Mutational analysis of a helical minibinder against a Bacillus DUF3221 protein

A surface of strands and loops that mixes exposed nonpolar side chains with charges and backbone groups poses a double problem: a binder must cover the oily parts while compensating any polar group that it deprives of water. The site studied here, on a DUF3221 domain-containing protein from Bacillus, was of this kind.

Target sequence: MPVVKIEGVFMGASMVEKEYEGNKKTTVVVDLYQKGEKGNETVRVSSKEVTLFPTISGGYKLGDEFKCLASVSAYKNNAYYNLQQIVK

The starting minibinder had 66 residues and met the target with two helices: NRREQKKRYLRKLIRKYDQTIDILFDMLKEAKENGSLSPEERREVEDATYRTMGLARRAKEMLERV

Predicted structure:
């Protein structure tokens, strides 16, 4: 899986519950705001490591810079970013 | 045509919301760096930011339906 640097303005962290094959799975998601020439966009980076939620929620406020390394996967023509490491 | 005019209007509206969000983020950054906002003022800026992000999201959703 390719690993990329992702950075943006922290919009918030949340826990999202998904159901797959009858099993509930909780992921931590971070939403980032990025400026672009064709318009600003939001980028979502996620992690299965739910213990990151208090760390990210406690360490970042709306408007802070957030930088990370994320692996990239593709599913049904969409890119998904999986958090590997938070970069300071 | 009307569909294309509506798309242009929504894109312009989205750009205005995005510009407002940029300004609000700059205010939050400055407040963090130099304490320019009281805790209450910071909360007001945060609330405005979330509200404007909601407006931008709704405008983007409307654009998708055009």
């Amino acid at each position: 899986m390719p690993v990329v640097k992702i950075e943006g303005v922290f919009m918030g962290a949340s826990m999202v519950e998904k159901e797959y094959e009858g099993n509930k799975k909780t992921t931590v998601v971070v939403d980032l705001y990025q400026k672009g020439e064709k318009g600003n966009e939001t980028v979502r980076v996620s992690s299965k490591e739910v213990t990151l939620f208090p760390t990210i929620s406690g360490g970042y406020k709306l408007g802070d810079e957030f930088k990370c390394l994320a692996s990239v996967s593709a599913y049904k023509n969409n890119a998904y970013y999986n958090l590997q490491q938070i970069v300071k | 045509n009307r569909r294309e005019q509506k798309k242009r209007y929504l894109r312009k509206l989205i750009r205005k919301y995005d510009q407002t969000i940029d300004i609000l983020f700059d205010m939050l950054k400055e407040a963090k760096e130099n304490g320019s906002l009281s805790p209450e003022e910071r909360r007001e800026v945060e609330d405005a930011t979330y509200r404007t992000m909601g407006l931008a999201r709704r405008a983007k959703e409307m654009l998708e339906r055009v």

All structures and binding effects described here were predicted by computation, and none was measured experimentally. Each mutant was made from, and compared with, the best design so far, called the template. Mutated positions always belong to the binder.

Mutant 1. The mutations were D to E at position 22 and R to Q at position 57. D22, on the first helix, lay against target K35 and hydrogen-bonded to N40, while R57, on the second, had no steady partner. The pair gave a predicted gain and became the template. E22 kept the same contacts, and binder K60 acquired a hydrogen bond to the target N40 backbone. That bond may have contributed, although neither mutation could be credited alone.

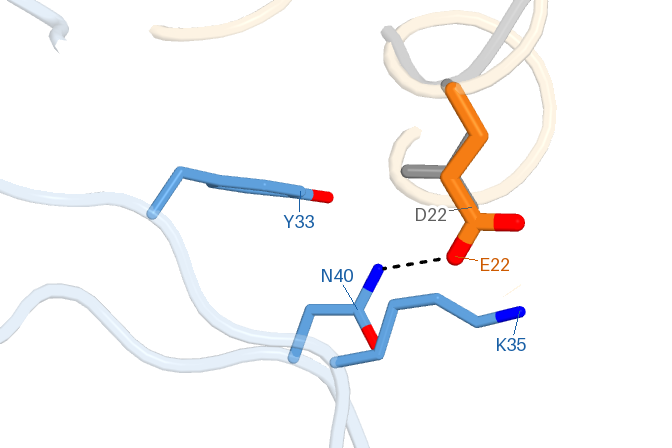
D to E at position 22 near target Y33, K35 and N40, with the old side chain gray, the new one orange and target residues blue. Here and below, any dashes link polar atoms that lie close in one sampled model; a bond that most other predictions lack is treated as absent in the text.

Mutant 2. This combined F to L at position 25, Y to R at 50, R to E at 58 and K to R at 60. F25 had covered target V9, Y33, L62 and G63, Y50 had touched L62, and K60 had bonded to the N40 backbone; R58 had no lasting contact. The combination was disfavored by the calculation. No reliable pose emerged, leaving the cause unresolved.

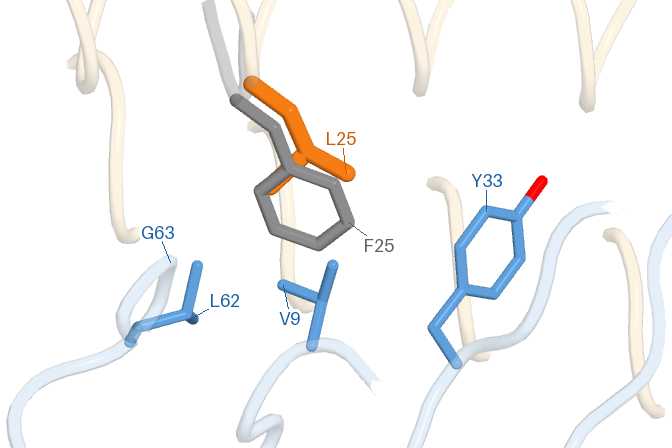
F to L at position 25, with target V9, Y33, L62 and G63.

Mutant 3. Here F to L at position 25 and Y to R at 50 accompanied M to F at 53 and M to A at 62. F25 and Y50 had shared target L62, M53 had touched only target M11, and binder M62 had no steady contact. A large predicted gain followed, and all four mutations entered the template. F53 spread across target M11, D31, Y33 and T42, and binder Q57 reached T42. L25 retained target V9 and Y33, and R50 retained L62, though binder L28 and R42 lost their contacts with it. A broad ring at 53 with a smaller residue at 25 plausibly seated the helices better on the strands.

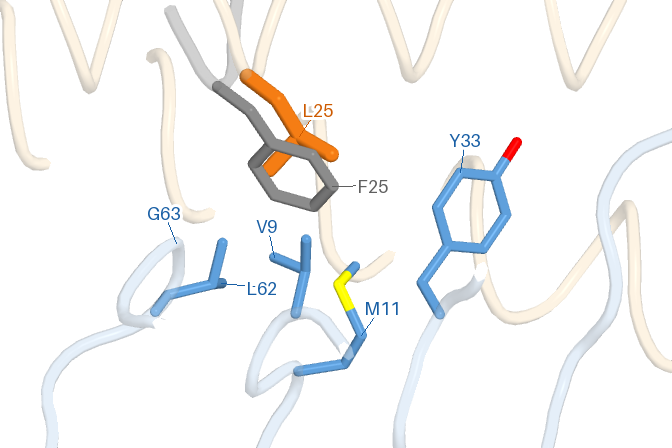
F to L at position 25, with target V9, M11, Y33, L62 and G63.

Mutant 4. Two charges were reversed, by E to K at position 22 and R to E at 50. E22 had formed a salt bridge with target K35 and a hydrogen bond with N40, and R50 had rested on L62. The mutant was predicted to bind far worse and could not be placed with confidence. Repulsion between K22 and target K35 was a reasonable explanation, but the second reversal may also have mattered.

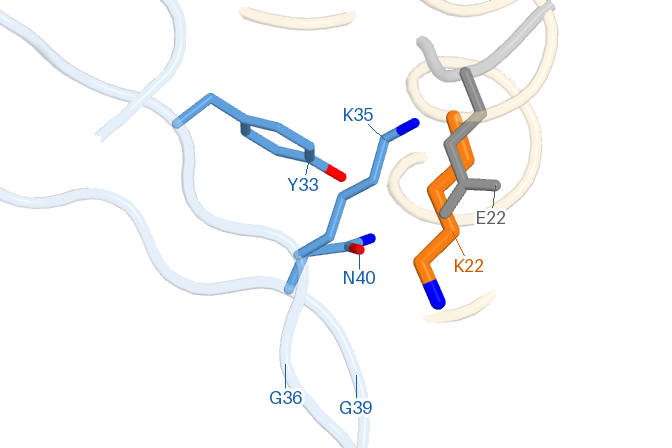
E to K at position 22, with target Y33, K35 and N40.

Mutant 5. The mutations were E to D at position 22, K to R at 32, F to L at 53 and Q to R at 57. On the target, E22 had engaged K35 and N40, K32 had paired with D64, F53 had covered the patch around M11, and Q57 had touched T42. The set was expected to hurt greatly. R32 preserved the salt bridge, but D22 only grazed its partners, L53 reached just M11 and Y33, and R57 made no steady contact. The smaller side chains at 22 and 53 probably contributed to the loss.

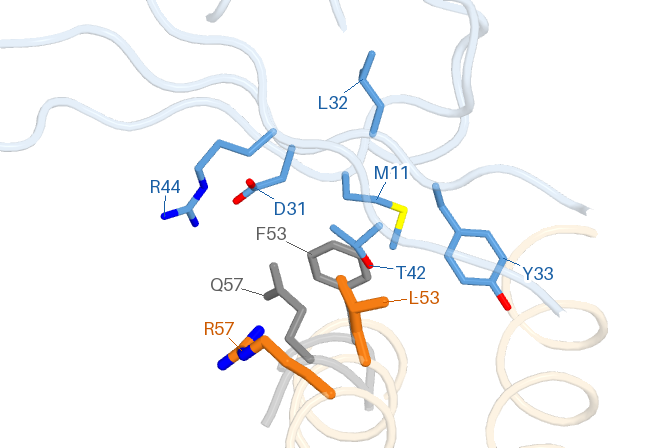
F to L at position 53 and Q to R at 57, with target M11, D31, Y33, T42 and R44.

Mutant 6. This carried D to L at position 18, E to D at 22, L to F at 25 and K to I at 60. D18 had hydrogen-bonded to target Y33, E22 and K60 had bonded to N40, and L25 had touched V9 and Y33. The calculation strongly disfavored it and found no dependable pose. Leucine and isoleucine side chains cannot form hydrogen bonds, so a weakened polar network around target N40 was one possible cause.

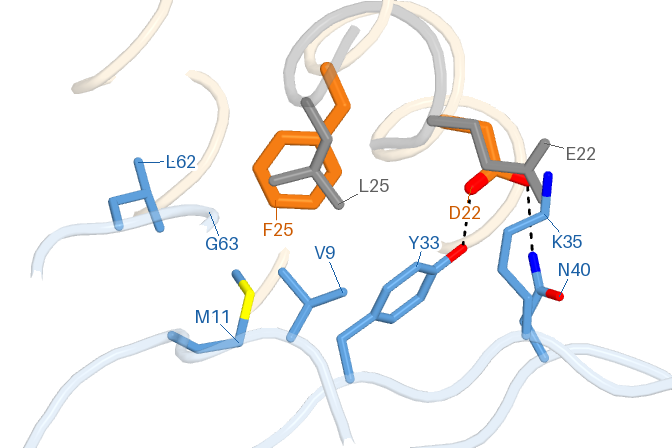
L to F at position 25 and E to D at 22, with target V9, Y33, K35, N40 and L62.

Mutant 7. F to T at position 53 was paired with K to H at 60. F53 had spanned target M11, D31, Y33 and T42, and K60 had reached the N40 backbone. The result was a predicted loss. T53 touched only M11, H60 scarcely met N40, and binder Q57 left target T42. Both replacements appeared too short to maintain the original contacts.

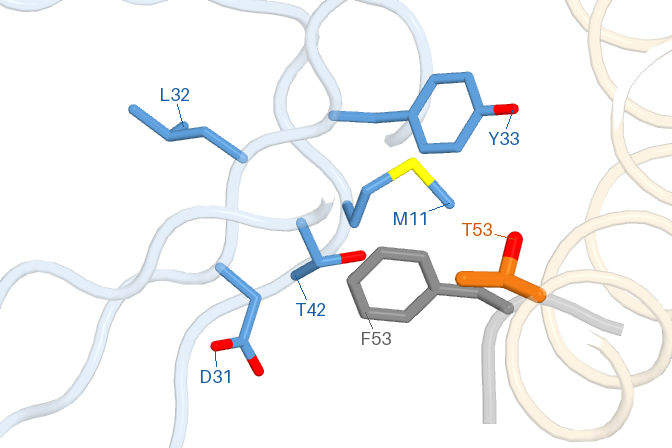
F to T at position 53, with target M11, D31, L32, Y33 and T42.

Mutant 8. L to F at position 25 and R to Y at 50 restored two starting residues. L25 had contacted target V9 and Y33, and R50 had contacted L62. Binding was predicted to be much worse. Yet F25 added target M11, L62 and G63, and Y50 hydrogen-bonded to the M11 backbone. Meanwhile binder F53 lost target D31 and Y33, and Q57 lost T42, suggesting that the added rings made their contacts at the expense of others along the second helix.

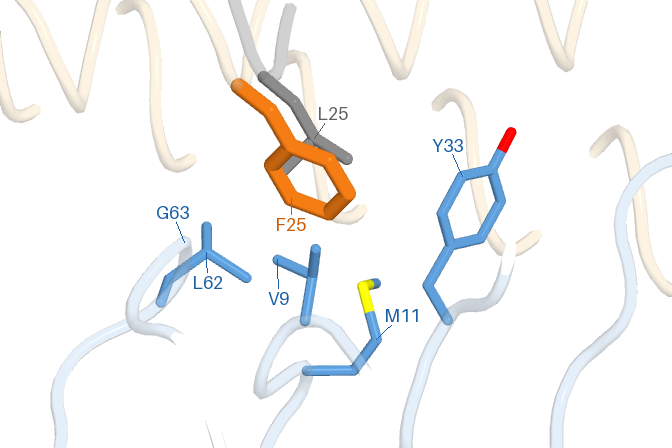
L to F at position 25, with target V9, M11, Y33, L62 and G63.

Mutant 9. L to Y at position 25 and R to P at 50 replaced the same partners of target V9, Y33 and L62. They brought a large predicted loss. The pose shifted, placing Y25 on target M11 and L62 and bonding the P50 backbone to target R44. Binder D18, K32 and T49 lost their respective links to Y33, D64 and L62. The bulk of tyrosine or the strain of proline in a helix could have driven the displacement.

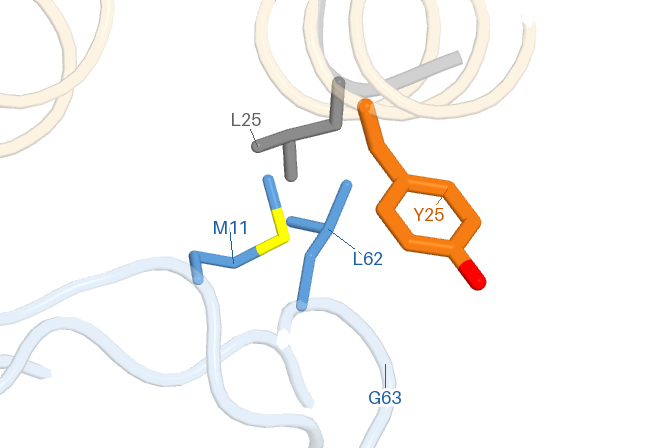
L to Y at position 25 near target M11, L62 and G63, with the old binder laid onto the new pose.

Mutant 10. The sole mutation was T to W at position 49, where threonine had sat against target L62. It was expected to hurt severely, and no credible pose was obtained. The space beside L62 probably could not accommodate an indole ring.

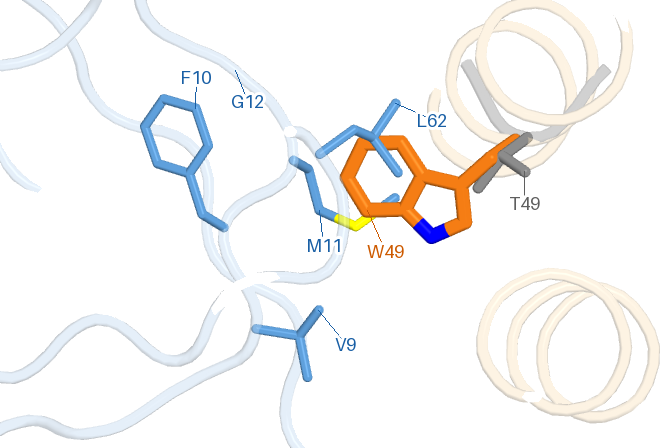
T to W at position 49, laid onto the template's pose, with target V9, F10, M11, G12 and L62.

Mutant 11. D to A at position 18 came with K to L at 32. D18 had bonded to target Y33 and touched N40, while K32 had formed the salt bridge with D64. The pair was strongly disfavored by the calculation, and its placement was uncertain. Removing polar contacts at both ends of the first helix's binding face may have left it poorly oriented.

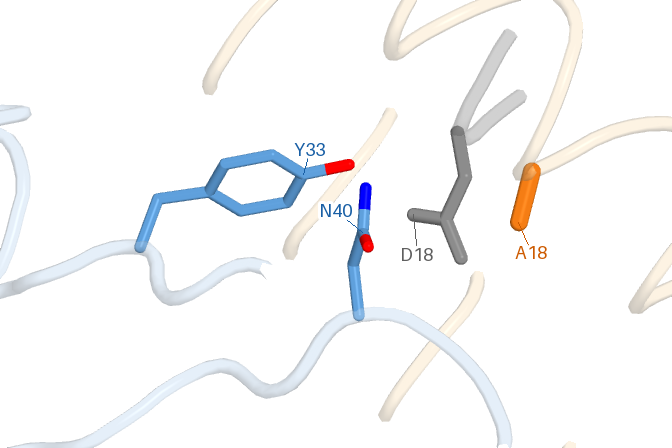
D to A at position 18, laid onto the template's pose, with target Y33 and N40.

Mutant 12. The mutations were D to T at position 18 and E to Y at 22, whose carboxylates had engaged target Y33, K35 and N40. The mutant was predicted to bind worse. T18 bonded to Y33 through its backbone and still touched N40, whereas Y22 merely leaned on K35. Binder K60 switched its backbone partner from target N40 to T42, and K32 lost its bridge to D64. Tyrosine's packing seemed a poor substitute for glutamate's polar bonds, though its effect was not isolated.

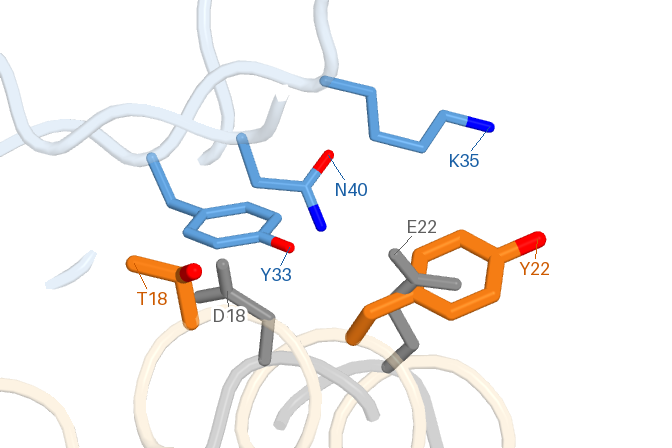
D to T at position 18 and E to Y at 22, with target Y33, K35 and N40.

Mutant 13. K to R at position 32 was made alone, replacing the salt-bridge partner of target D64. It was favored by the calculation and became the template. R32 gave up that bridge and hydrogen-bonded to the target L62 backbone, close to the like charge of target K61. Guanidinium groups are good donors to backbone carbonyls, but these contacts did not fully explain the gain.

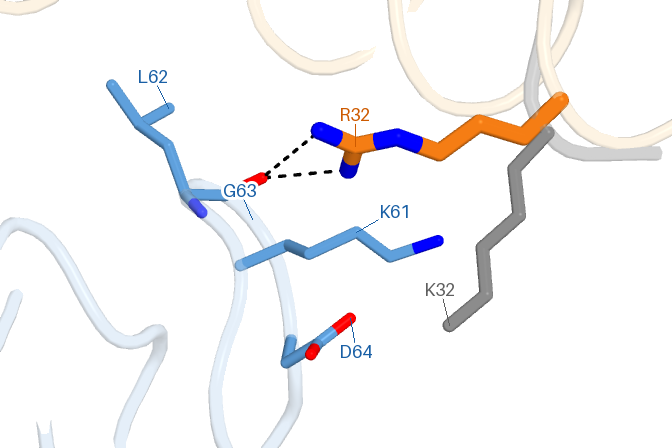
K to R at position 32, with target K61, L62, G63 and D64.

Mutant 14. This combined R to V at position 32, E to I at 46, F to W at 53 and K to N at 60. R32 and K60 had bonded to the target backbone at L62 and N40, E46 had brushed L62, and F53 had covered the M11 patch. A large predicted loss resulted. W53 kept the ring's contacts and added a hydrogen bond to target T42, and I46 remained peripheral. However, V32 and N60 had no steady partners, and binder Q57 lost a hydrogen bond that it made to target D31 in the template. The missing polar bonds offered the likeliest explanation.

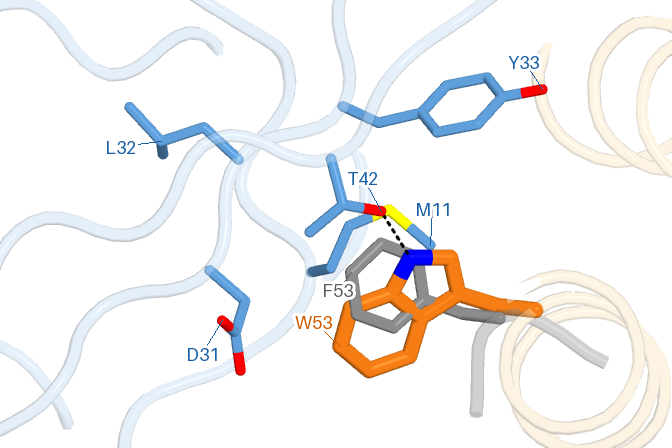
F to W at position 53, with target M11, D31, L32, Y33 and T42.

Mutant 15. L to K at position 25 and R to N at 50 replaced residues resting on target V9 and L62, respectively. They were expected to hurt. The binder adopted a different pose in which neither new residue held a contact. A charge at 25 and a short amide at 50 presumably suited this nonpolar surface poorly.

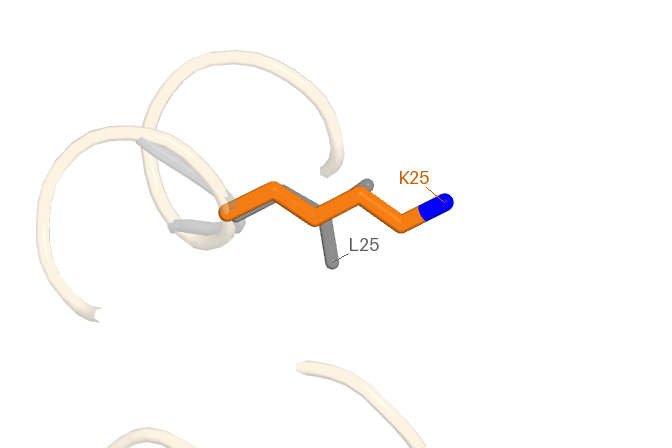
L to K at position 25, with the old binder laid onto the new pose and no target residue near enough to draw.

Mutant 16. L to F at position 25 was made alone, where leucine had touched target V9. The mutant was predicted to bind far worse. F25 contacted target V9, M11, Y33, L62 and G63, but binder Q57 lost its bond to D31 and K60 its packing against T42. As in mutant 8, the ring appeared to disturb the second helix's fit, and here the effect was traceable to position 25.

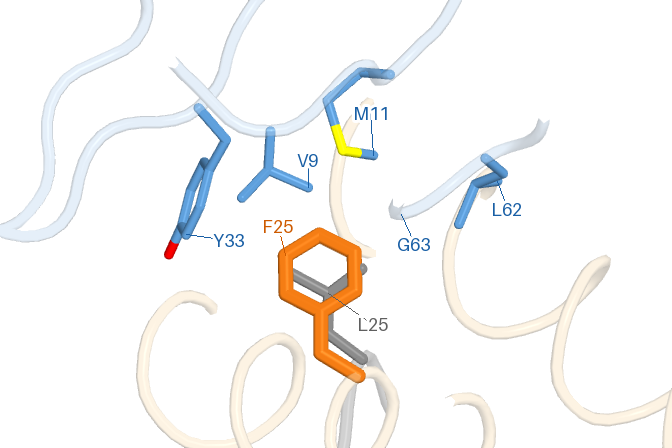
L to F at position 25, with target V9, M11, Y33, L62 and G63.

Mutant 13 was the best design overall, with a confidently modelled interface and a large predicted gain over the start. It carried the new residues E22, L25, R32, R50, F53, Q57 and A62.

Final sequence: NRREQKKRYLRKLIRKYDQTIEILLDMLKEARENGSLSPEERREVEDATRRTFGLAQRAKEALERV

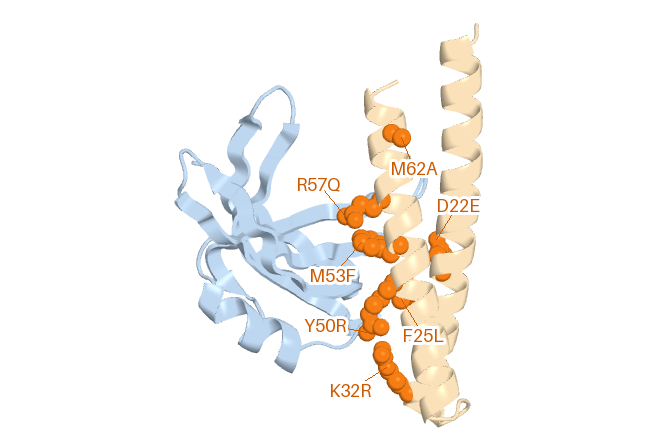
The final complex, with the target pale blue, the binder pale orange and side chains that differ from the start as orange spheres.

For this target, the predictions favored a nonpolar center of carefully distributed bulk: phenylalanine at binder position 53 over target M11, D31, Y33 and T42, leucine at 25 on V9, and isoleucine at 21 on Y33. Target L62 was met by a small residue at 49 and a long, flexible arginine at 50. Around this center, the favored designs had acids at 18 and 22 facing target Y33, K35 and N40, glutamine at 57 near D31, and long basic side chains at 32 and 60 reaching the target backbone at L62 and N40. Only the preferences at 25, 32 and 49 rested on single mutations. The calculations argued against aromatic bulk at 25 alongside F53, against tryptophan at 49, and against combinations that shrank residue 53, reversed the charges at 22 and 50, or stripped away the surrounding hydrogen bonds.